# A nanobody against a glutaredoxin domain

The target is a glutaredoxin domain-containing protein from Bacteria candidate phyla.

Target sequence: MIITIYSTRSCPYCTMLKRWLDEKSVEYTNYNVDENPIAAQNMVRLSGQMGVPFSTVEYGDKQVEMILGFDRPKFEAVFKAAQSK

Starting nanobody, numbered sequentially: QVQLVESGGGLVQTGGSLRLSCAASGRLGSDYAMGWFRQAPGKEREFVSSIYSSSGYTFYANSVKGRFTISRDNAKNTVYLQMNSLKAEDTAVYYCAAVDFSSRGGYSGYDAYYWGQGTQVTVSS

Predicted structure:
Amino acid sequence: MIITIYSTRSCPYCTMLKRWLDEKSVEYTNYNVDENPIAAQNMVRLSGQMGVPFSTVEYGDKQVEMILGFDRPKFEAVFKAAQSK
Amino acid sequence: QVQLVESGGGLVQTGGSLRLSCAASGRLGSDYAMGWFRQAPGKEREFVSSIYSSSGYTFYANSVKGRFTISRDNAKNTVYLQMNSLKAEDTAVYYCAAVDFSSRGGYSGYDAYYWGQGTQVTVSS
């Protein structure tokens, strides 16, 4: 399971999401789109929008889930699906 | 509370240019993005371009890259979209949008955005 988080440095919900993942011992890669224009362009390409946090969760063979915002129910559903594979 | 007002839409021939403006009233704070989306008849709303307040970095959909330029007037909380080399497929209602990362970044989808009313752009051949 490969998790990527797109954030800005001052985004409170981005900080809360990353803290929540840390408390669950879930590993992720974080990109701050306010200081990394390549990551920002990738976020736009993948999500079709400019808001953060934005997350991708890759698991199993070719499964990629995209999550807009700090949507705990969506994350928990995706984690459950990923663990059953 | 933020209100966004677009202007500058209209009718133009293929190959022509238009400049859209979006003025923000109210308070967006210091960490936000503003940008443009568009919706053609029978299609879903799609991202066009954005500019980030803190970095000044700009982003474009592949379909408009090289033809459209987004810019911001720091003194007026106004963003512009310069649209050059217009094509028939650019015909759409163009919406200004803003997202404030400091207050609403935890919601999903477009609910965290402020939206303008839209301005029609029509490109005729």

Every structure and outcome here comes from computed predictions, not measurements.

## CDR3 and the neighbouring loops

The binder's Phe101 rests on target Thr8, Gly51 and Val52, while its Tyr110 grazes Gly48 and Gln49. If we built F101L+Y110S, would it outbind the starting design, our first reference? Probably not; it is predicted to fall far short. Leu101 misses Thr8 and Ser110 holds nothing steadily, so losing either ring could be responsible.

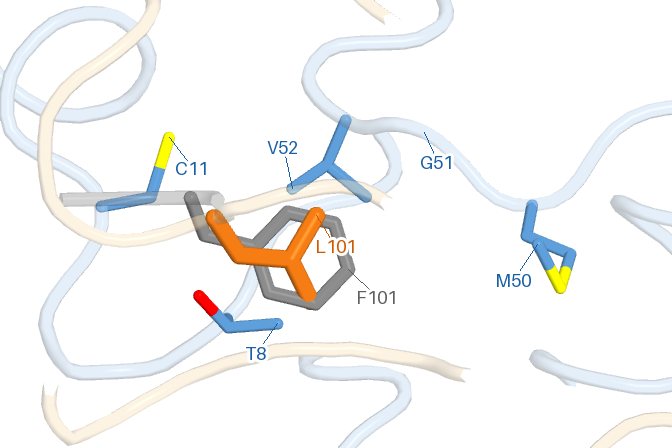
F101L near target Thr8, Gly51 and Val52, with the old side chain gray, the new one orange and the target blue. Dashes in these pictures mark polar contacts in a single prediction; some don't hold up in repeat predictions, and the text doesn't count them.

Binder Gly35 skims target Met50, and Tyr52 lies against Val33 and hydrogen-bonds to the Met50 backbone. Would moving to G35A+Y52L improve our hit? No, the model calls it a setback. The binder docks differently, with Leu52 on target Gln41 and Arg45, perhaps because the ring helped fix its position.

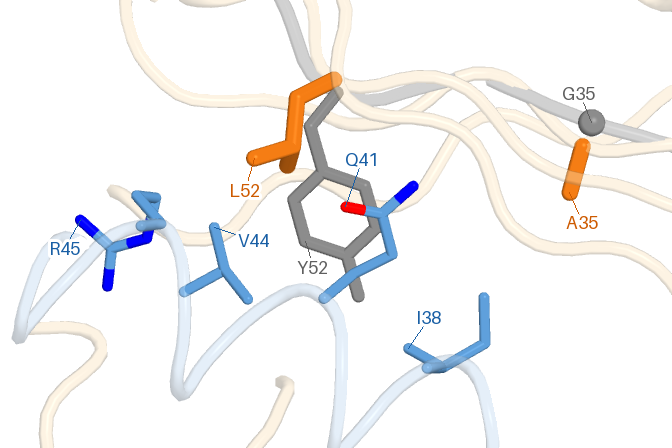
G35A+Y52L near target Ile38, Gln41 and Arg45, with the old binder overlaid on the new pose.

Binder Phe59 covers target Pro37, Ala40 and Gln41, and Ser102 just reaches Pro12. Should we prioritize F59M+S102D? Yes; predicted binding rises, and this becomes the reference. Met59 trades Pro37 for Val44, while Asp102 only brushes Ser10 and Pro12. A flexible chain may suit the target's helix, though neither swap is tested alone.

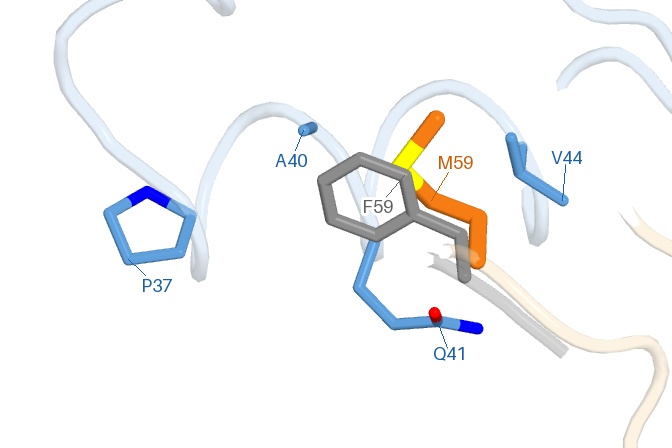
F59M beside target Pro37, Ala40, Gln41 and Val44.

Binder Arg104 makes a backbone hydrogen bond to target Tyr13, and Gly109 grazes Leu68 and Gly69. How does R104S+G109S affect predicted binding? Hardly at all, so the reference stays. Neither serine makes a firm contact, which suggests the arginine contributes little.

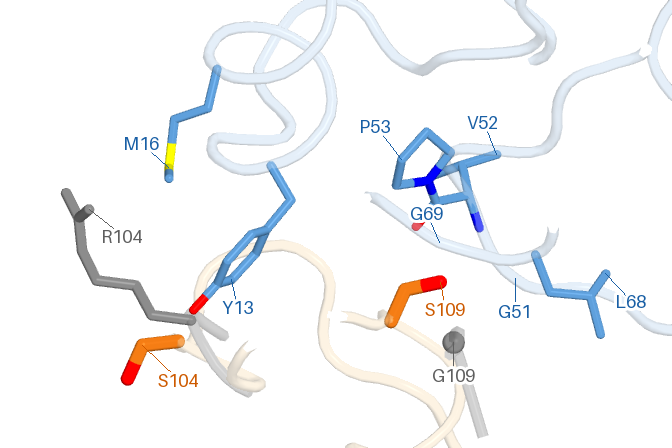
R104S+G109S near target Tyr13, Leu68 and Gly69.

Binder Ala97 barely meets target Met50, and Tyr110 now leans on Gln49 and Leu68. Is A97V+Y110S predicted to bind more strongly or more weakly? Much more weakly. Val97 reaches Met50, but Ser110 loses hold, and binder Ala33 and Phe37 give up contacts. With both Y110S variants falling so far, the missing tyrosine is a likely cause.

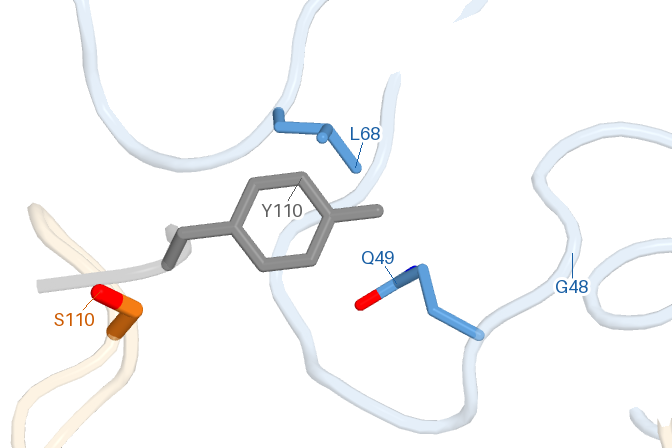
Y110S near target Gly48, Gln49 and Leu68.

## CDR2 and the target's Val33 to Pro37 stretch

Binder Tyr52 still touches target Val33 and the Met50 backbone, and Tyr57 spans Glu35, Asn36 and Pro37. Does Y52F+Y57I make the binder less effective? No, it is predicted to be more effective, and becomes the reference. Phe52 keeps Val33 without the hydrogen bond, Ile57 covers Asp34, Glu35 and Pro37, and binder Ser55 bonds to the Asp34 backbone. The loop may settle better against this stretch.

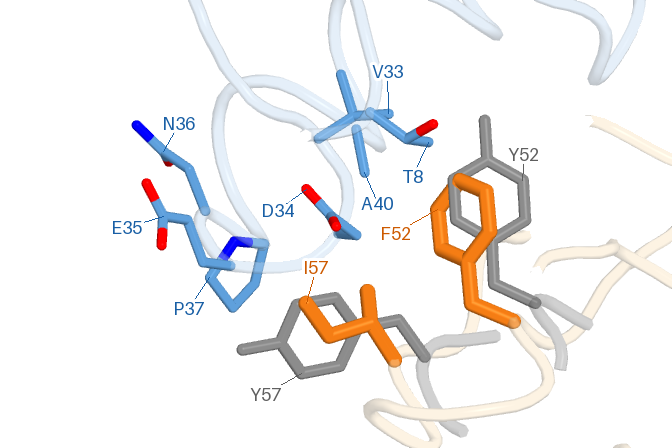
Y52F+Y57I along target Val33 to Pro37.

Binder Ser50 sits against target Met50, and Phe52 against Val33. Would S50L+F52K beat the reference? Probably not; the predicted loss is large. The model cannot place the binder reliably, leaving no contacts to read. Crowding at 50 or a charge beside greasy Val33 could be the cause.

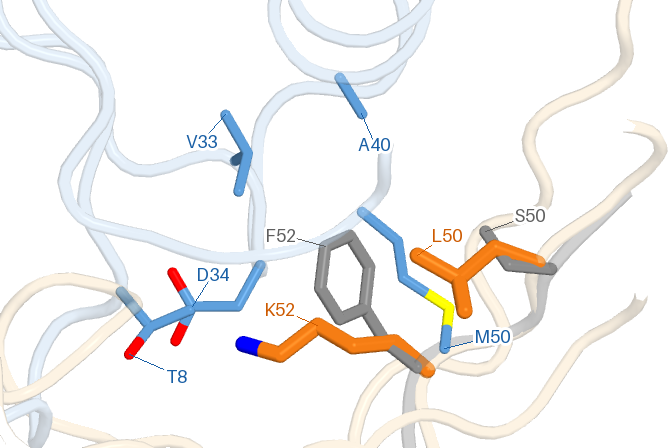
S50L+F52K near target Val33 and Met50, overlaid on the earlier design's pose.

Take binder Ser50, on target Met50, together with Ile57, on Asp34, Glu35 and Pro37. Would switching to S50D+I57L be an improvement? No, a severe predicted setback, without a trustworthy docking position. Leucine is a mild change, so suspicion falls on aspartate, whose charge would be costly to bury against methionine.

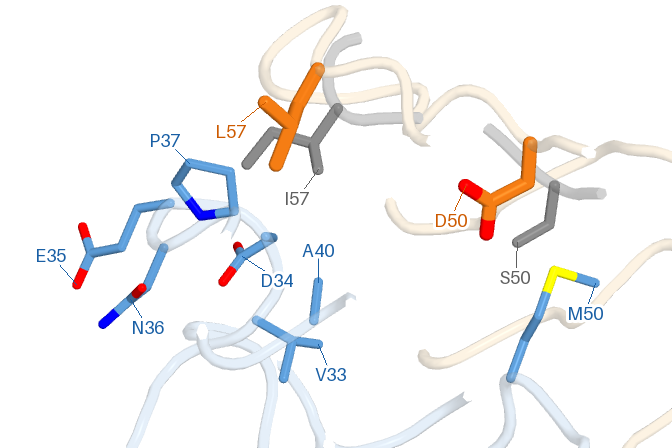
S50D+I57L near target Asp34, Glu35, Pro37 and Met50.

## The target's Met50 loop and its surroundings

Binder Val99 contacts target Met50, while Arg104 now only skims Tyr13. Does V99F+R104A deserve priority? Yes; binding is expected to rise, and we carry both swaps forward. Phe99 extends over Met50, Gly51 and Val52, and Ala104 meets Pro12 and bonds through its backbone to Tyr13. Binder Asp102 and Tyr107 gain hydrogen bonds to target Ser10 and Asp71. The ring plausibly fills spare room, though the pair shares the credit.

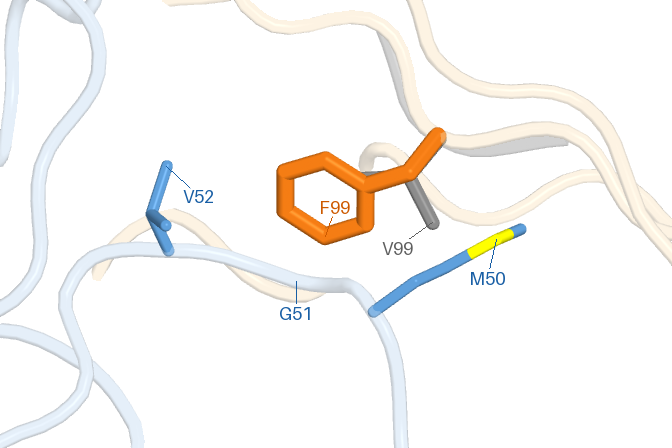
V99F against target Met50, Gly51 and Val52.

Binder Ala104 holds target Pro12 and Tyr13, and Gly109 lightly touches Tyr13. What does A104G+G109W do to modelled binding? Very little, and we keep the reference. Trp109 gains Gln49, Leu68 and Gly69, but Gly104 loosens and binder Asp102 loses its bond to Ser10. Gains and losses may cancel.

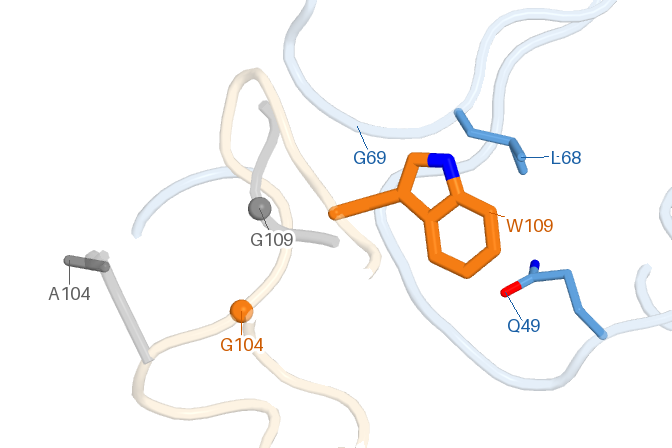
A104G+G109W with target Gln49, Leu68 and Gly69, the old binder overlaid on the new pose.

Binder Ile57 lies on target Asp34, Glu35 and Pro37, and Ala104 on Pro12 and Tyr13. Is I57Y+A104G stronger or weaker? Neither; the predictions are about equal, so the reference stands. Tyr57 returns to Glu35, Asn36 and Pro37, while Gly104 makes only glancing contacts. Position 57 seems to accept either shape.

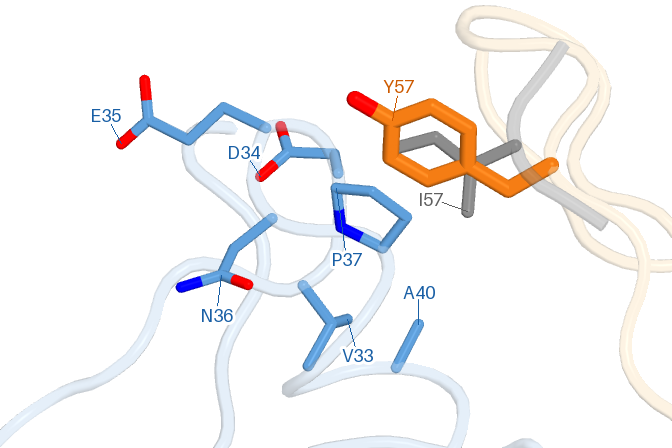
I57Y along target Asp34 to Pro37.

Binder Ser50 touches target Met50, and Asp102 hydrogen-bonds to Ser10. Is S50F+D102M less effective? Yes, according to the model. Phe50 reaches Val44 as well as Met50, but Met102 merely rests on Ser10, and binder Tyr107 and Tyr110 lose Asp71 and Leu68. The extra greasy contact apparently cannot repay those losses.

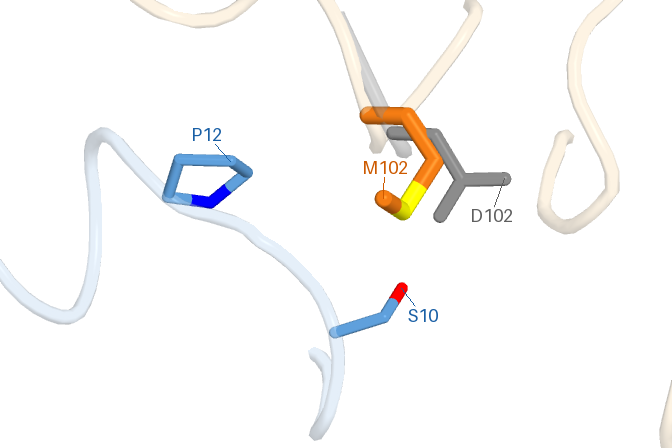
D102M near target Ser10 and Pro12.

Binder Phe101 sits on target Thr8 and Val52. Tyr113 lies against Met50 and hydrogen-bonds to Gln49 and the backbone of Met50 and Gly51. Would F101L+Y113S outdo the reference? Probably not; it is computed to be far weaker. The binder shifts, Ser113 has no stable partner, and Leu101 makes only a backbone bond to Ser10. Either ring may be an anchor.

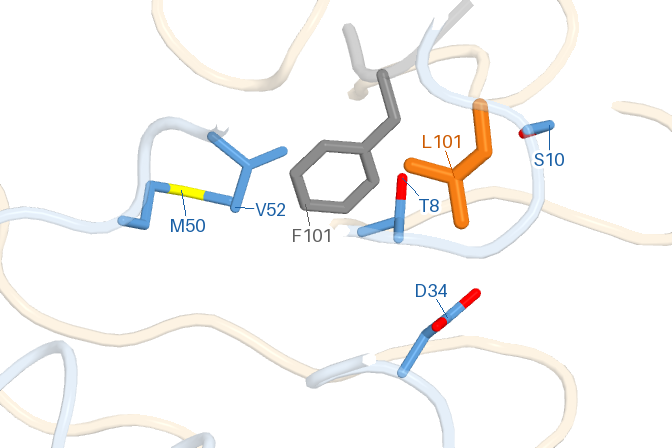
F101L near target Thr8, Ser10 and Val52.

## The aromatic contacts of CDR2 and CDR3

Binder Phe52 covers target Val33 and Asp34, and Ile57 covers Asp34, Glu35 and Pro37. Would adopting F52M+I57K advance our hit? No, it is a major predicted setback, with no dependable placement. Lysine might seem suited to this acidic stretch, but every variant lacking a ring at 52 has fared worse, suggesting that shape matters here.

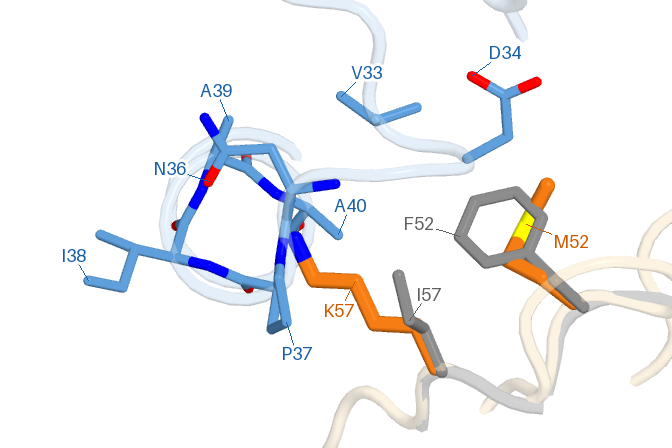
F52M+I57K near target Val33, Asp34 and Pro37, overlaid on the earlier design's pose.

Binder Ser50 adjoins target Met50, and Gly105 grazes Tyr13. Should S50D+G105M be high on our list? No; predicted binding falls steeply, and the docking is uncertain. Both Asp50 variants behave this way, strengthening the case against that charge, although Met105 may contribute.

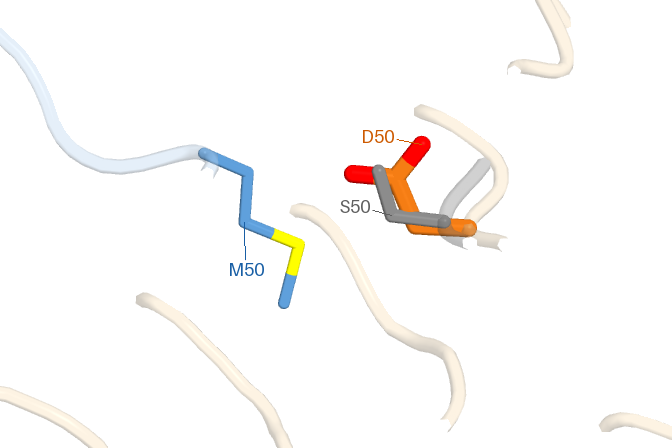
S50D beside target Met50.

Binder Phe101 contacts target Thr8 and Val52, while Ser108 lies on Gly69 and Phe70, bonding backbone to backbone with the latter. How is predicted binding affected by F101Y+S108F? It isn't, really, and the reference remains. Tyr101 keeps both contacts and adds Gly51 and a bond to the Met50 backbone. Phe108 moves to Asp71, giving up Gly69 and Phe70, which may offset any gain.

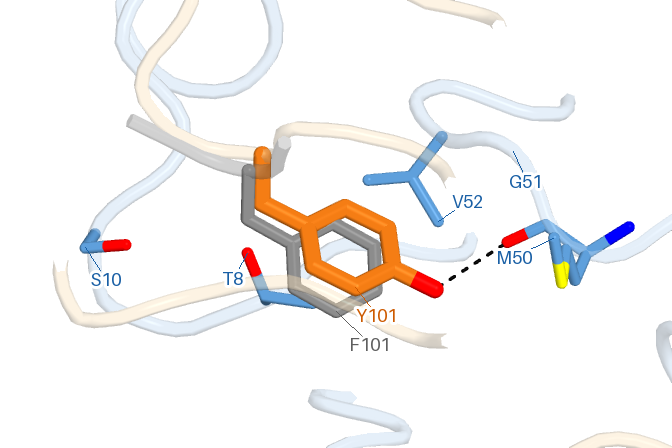
F101Y near target Thr8, Met50, Gly51 and Val52.

Binder Phe52 rests on target Val33 and Asp34, and Phe99 on Met50, Gly51 and Val52. Stronger or weaker for F52Y+F99R? Far weaker, the model predicts. Tyr52 regains its bond to the Met50 backbone, but Arg99 keeps only Gly51, and CDR3 loses bonds to Ser10, Tyr13 and Asp71. Earlier references tolerated Tyr52, so a charge on this nonpolar patch is the likelier cause.

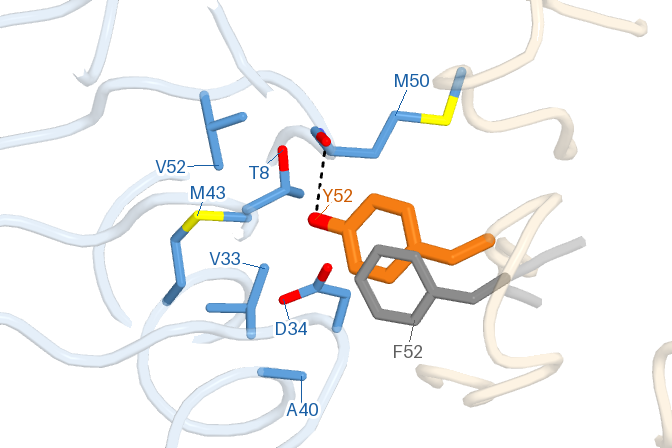
F52Y near target Val33, Asp34 and Met50.

## The whole interface

The best design combines F59M+S102D, Y52F+Y57I and V99F+R104A. Its interface is modelled with confidence, and it is predicted to bind far better than the start.

Final sequence: QVQLVESGGGLVQTGGSLRLSCAASGRLGSDYAMGWFRQAPGKEREFVSSIFSSSGITMYANSVKGRFTISRDNAKNTVYLQMNSLKAEDTAVYYCAAFDFDSAGGYSGYDAYYWGQGTQVTVSS

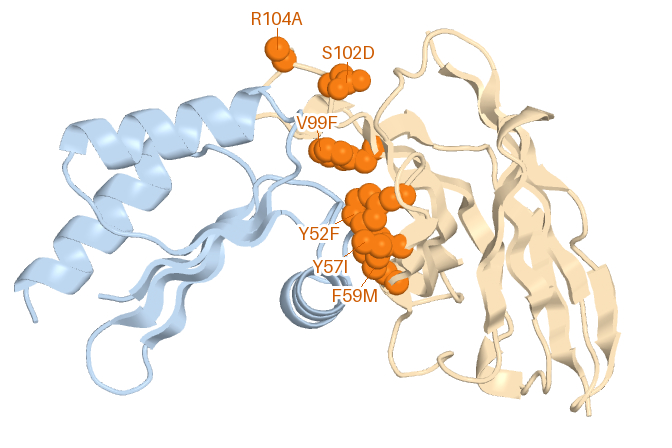
The final complex, with the target pale blue, the binder pale orange and the changed side chains as orange spheres.

So what does this target want? The predictions favor aromatic side chains around its Gln49 to Val52 loop: phenylalanine at binder position 99, phenylalanine or tyrosine at 101, and tyrosines at 110 and 113, which both pack and hydrogen-bond. Binder framework residues Phe37 and Phe47 also meet target Gln49.

In CDR2, they favor a small, neutral serine at 50, a ring at 52 against target Val33, isoleucine or tyrosine at 57, and methionine at 59 on the target's helix. Binder Asp102 supplies a polar partner for target Ser10, while 104 and 109 appear more forgiving.

Since the swaps all come in pairs, these single-position preferences are inferences. The predictions argue against charges at binder positions 50 or 99, bulk at 50, and replacing the rings at 52, 101, 110 or 113 with nonaromatic side chains.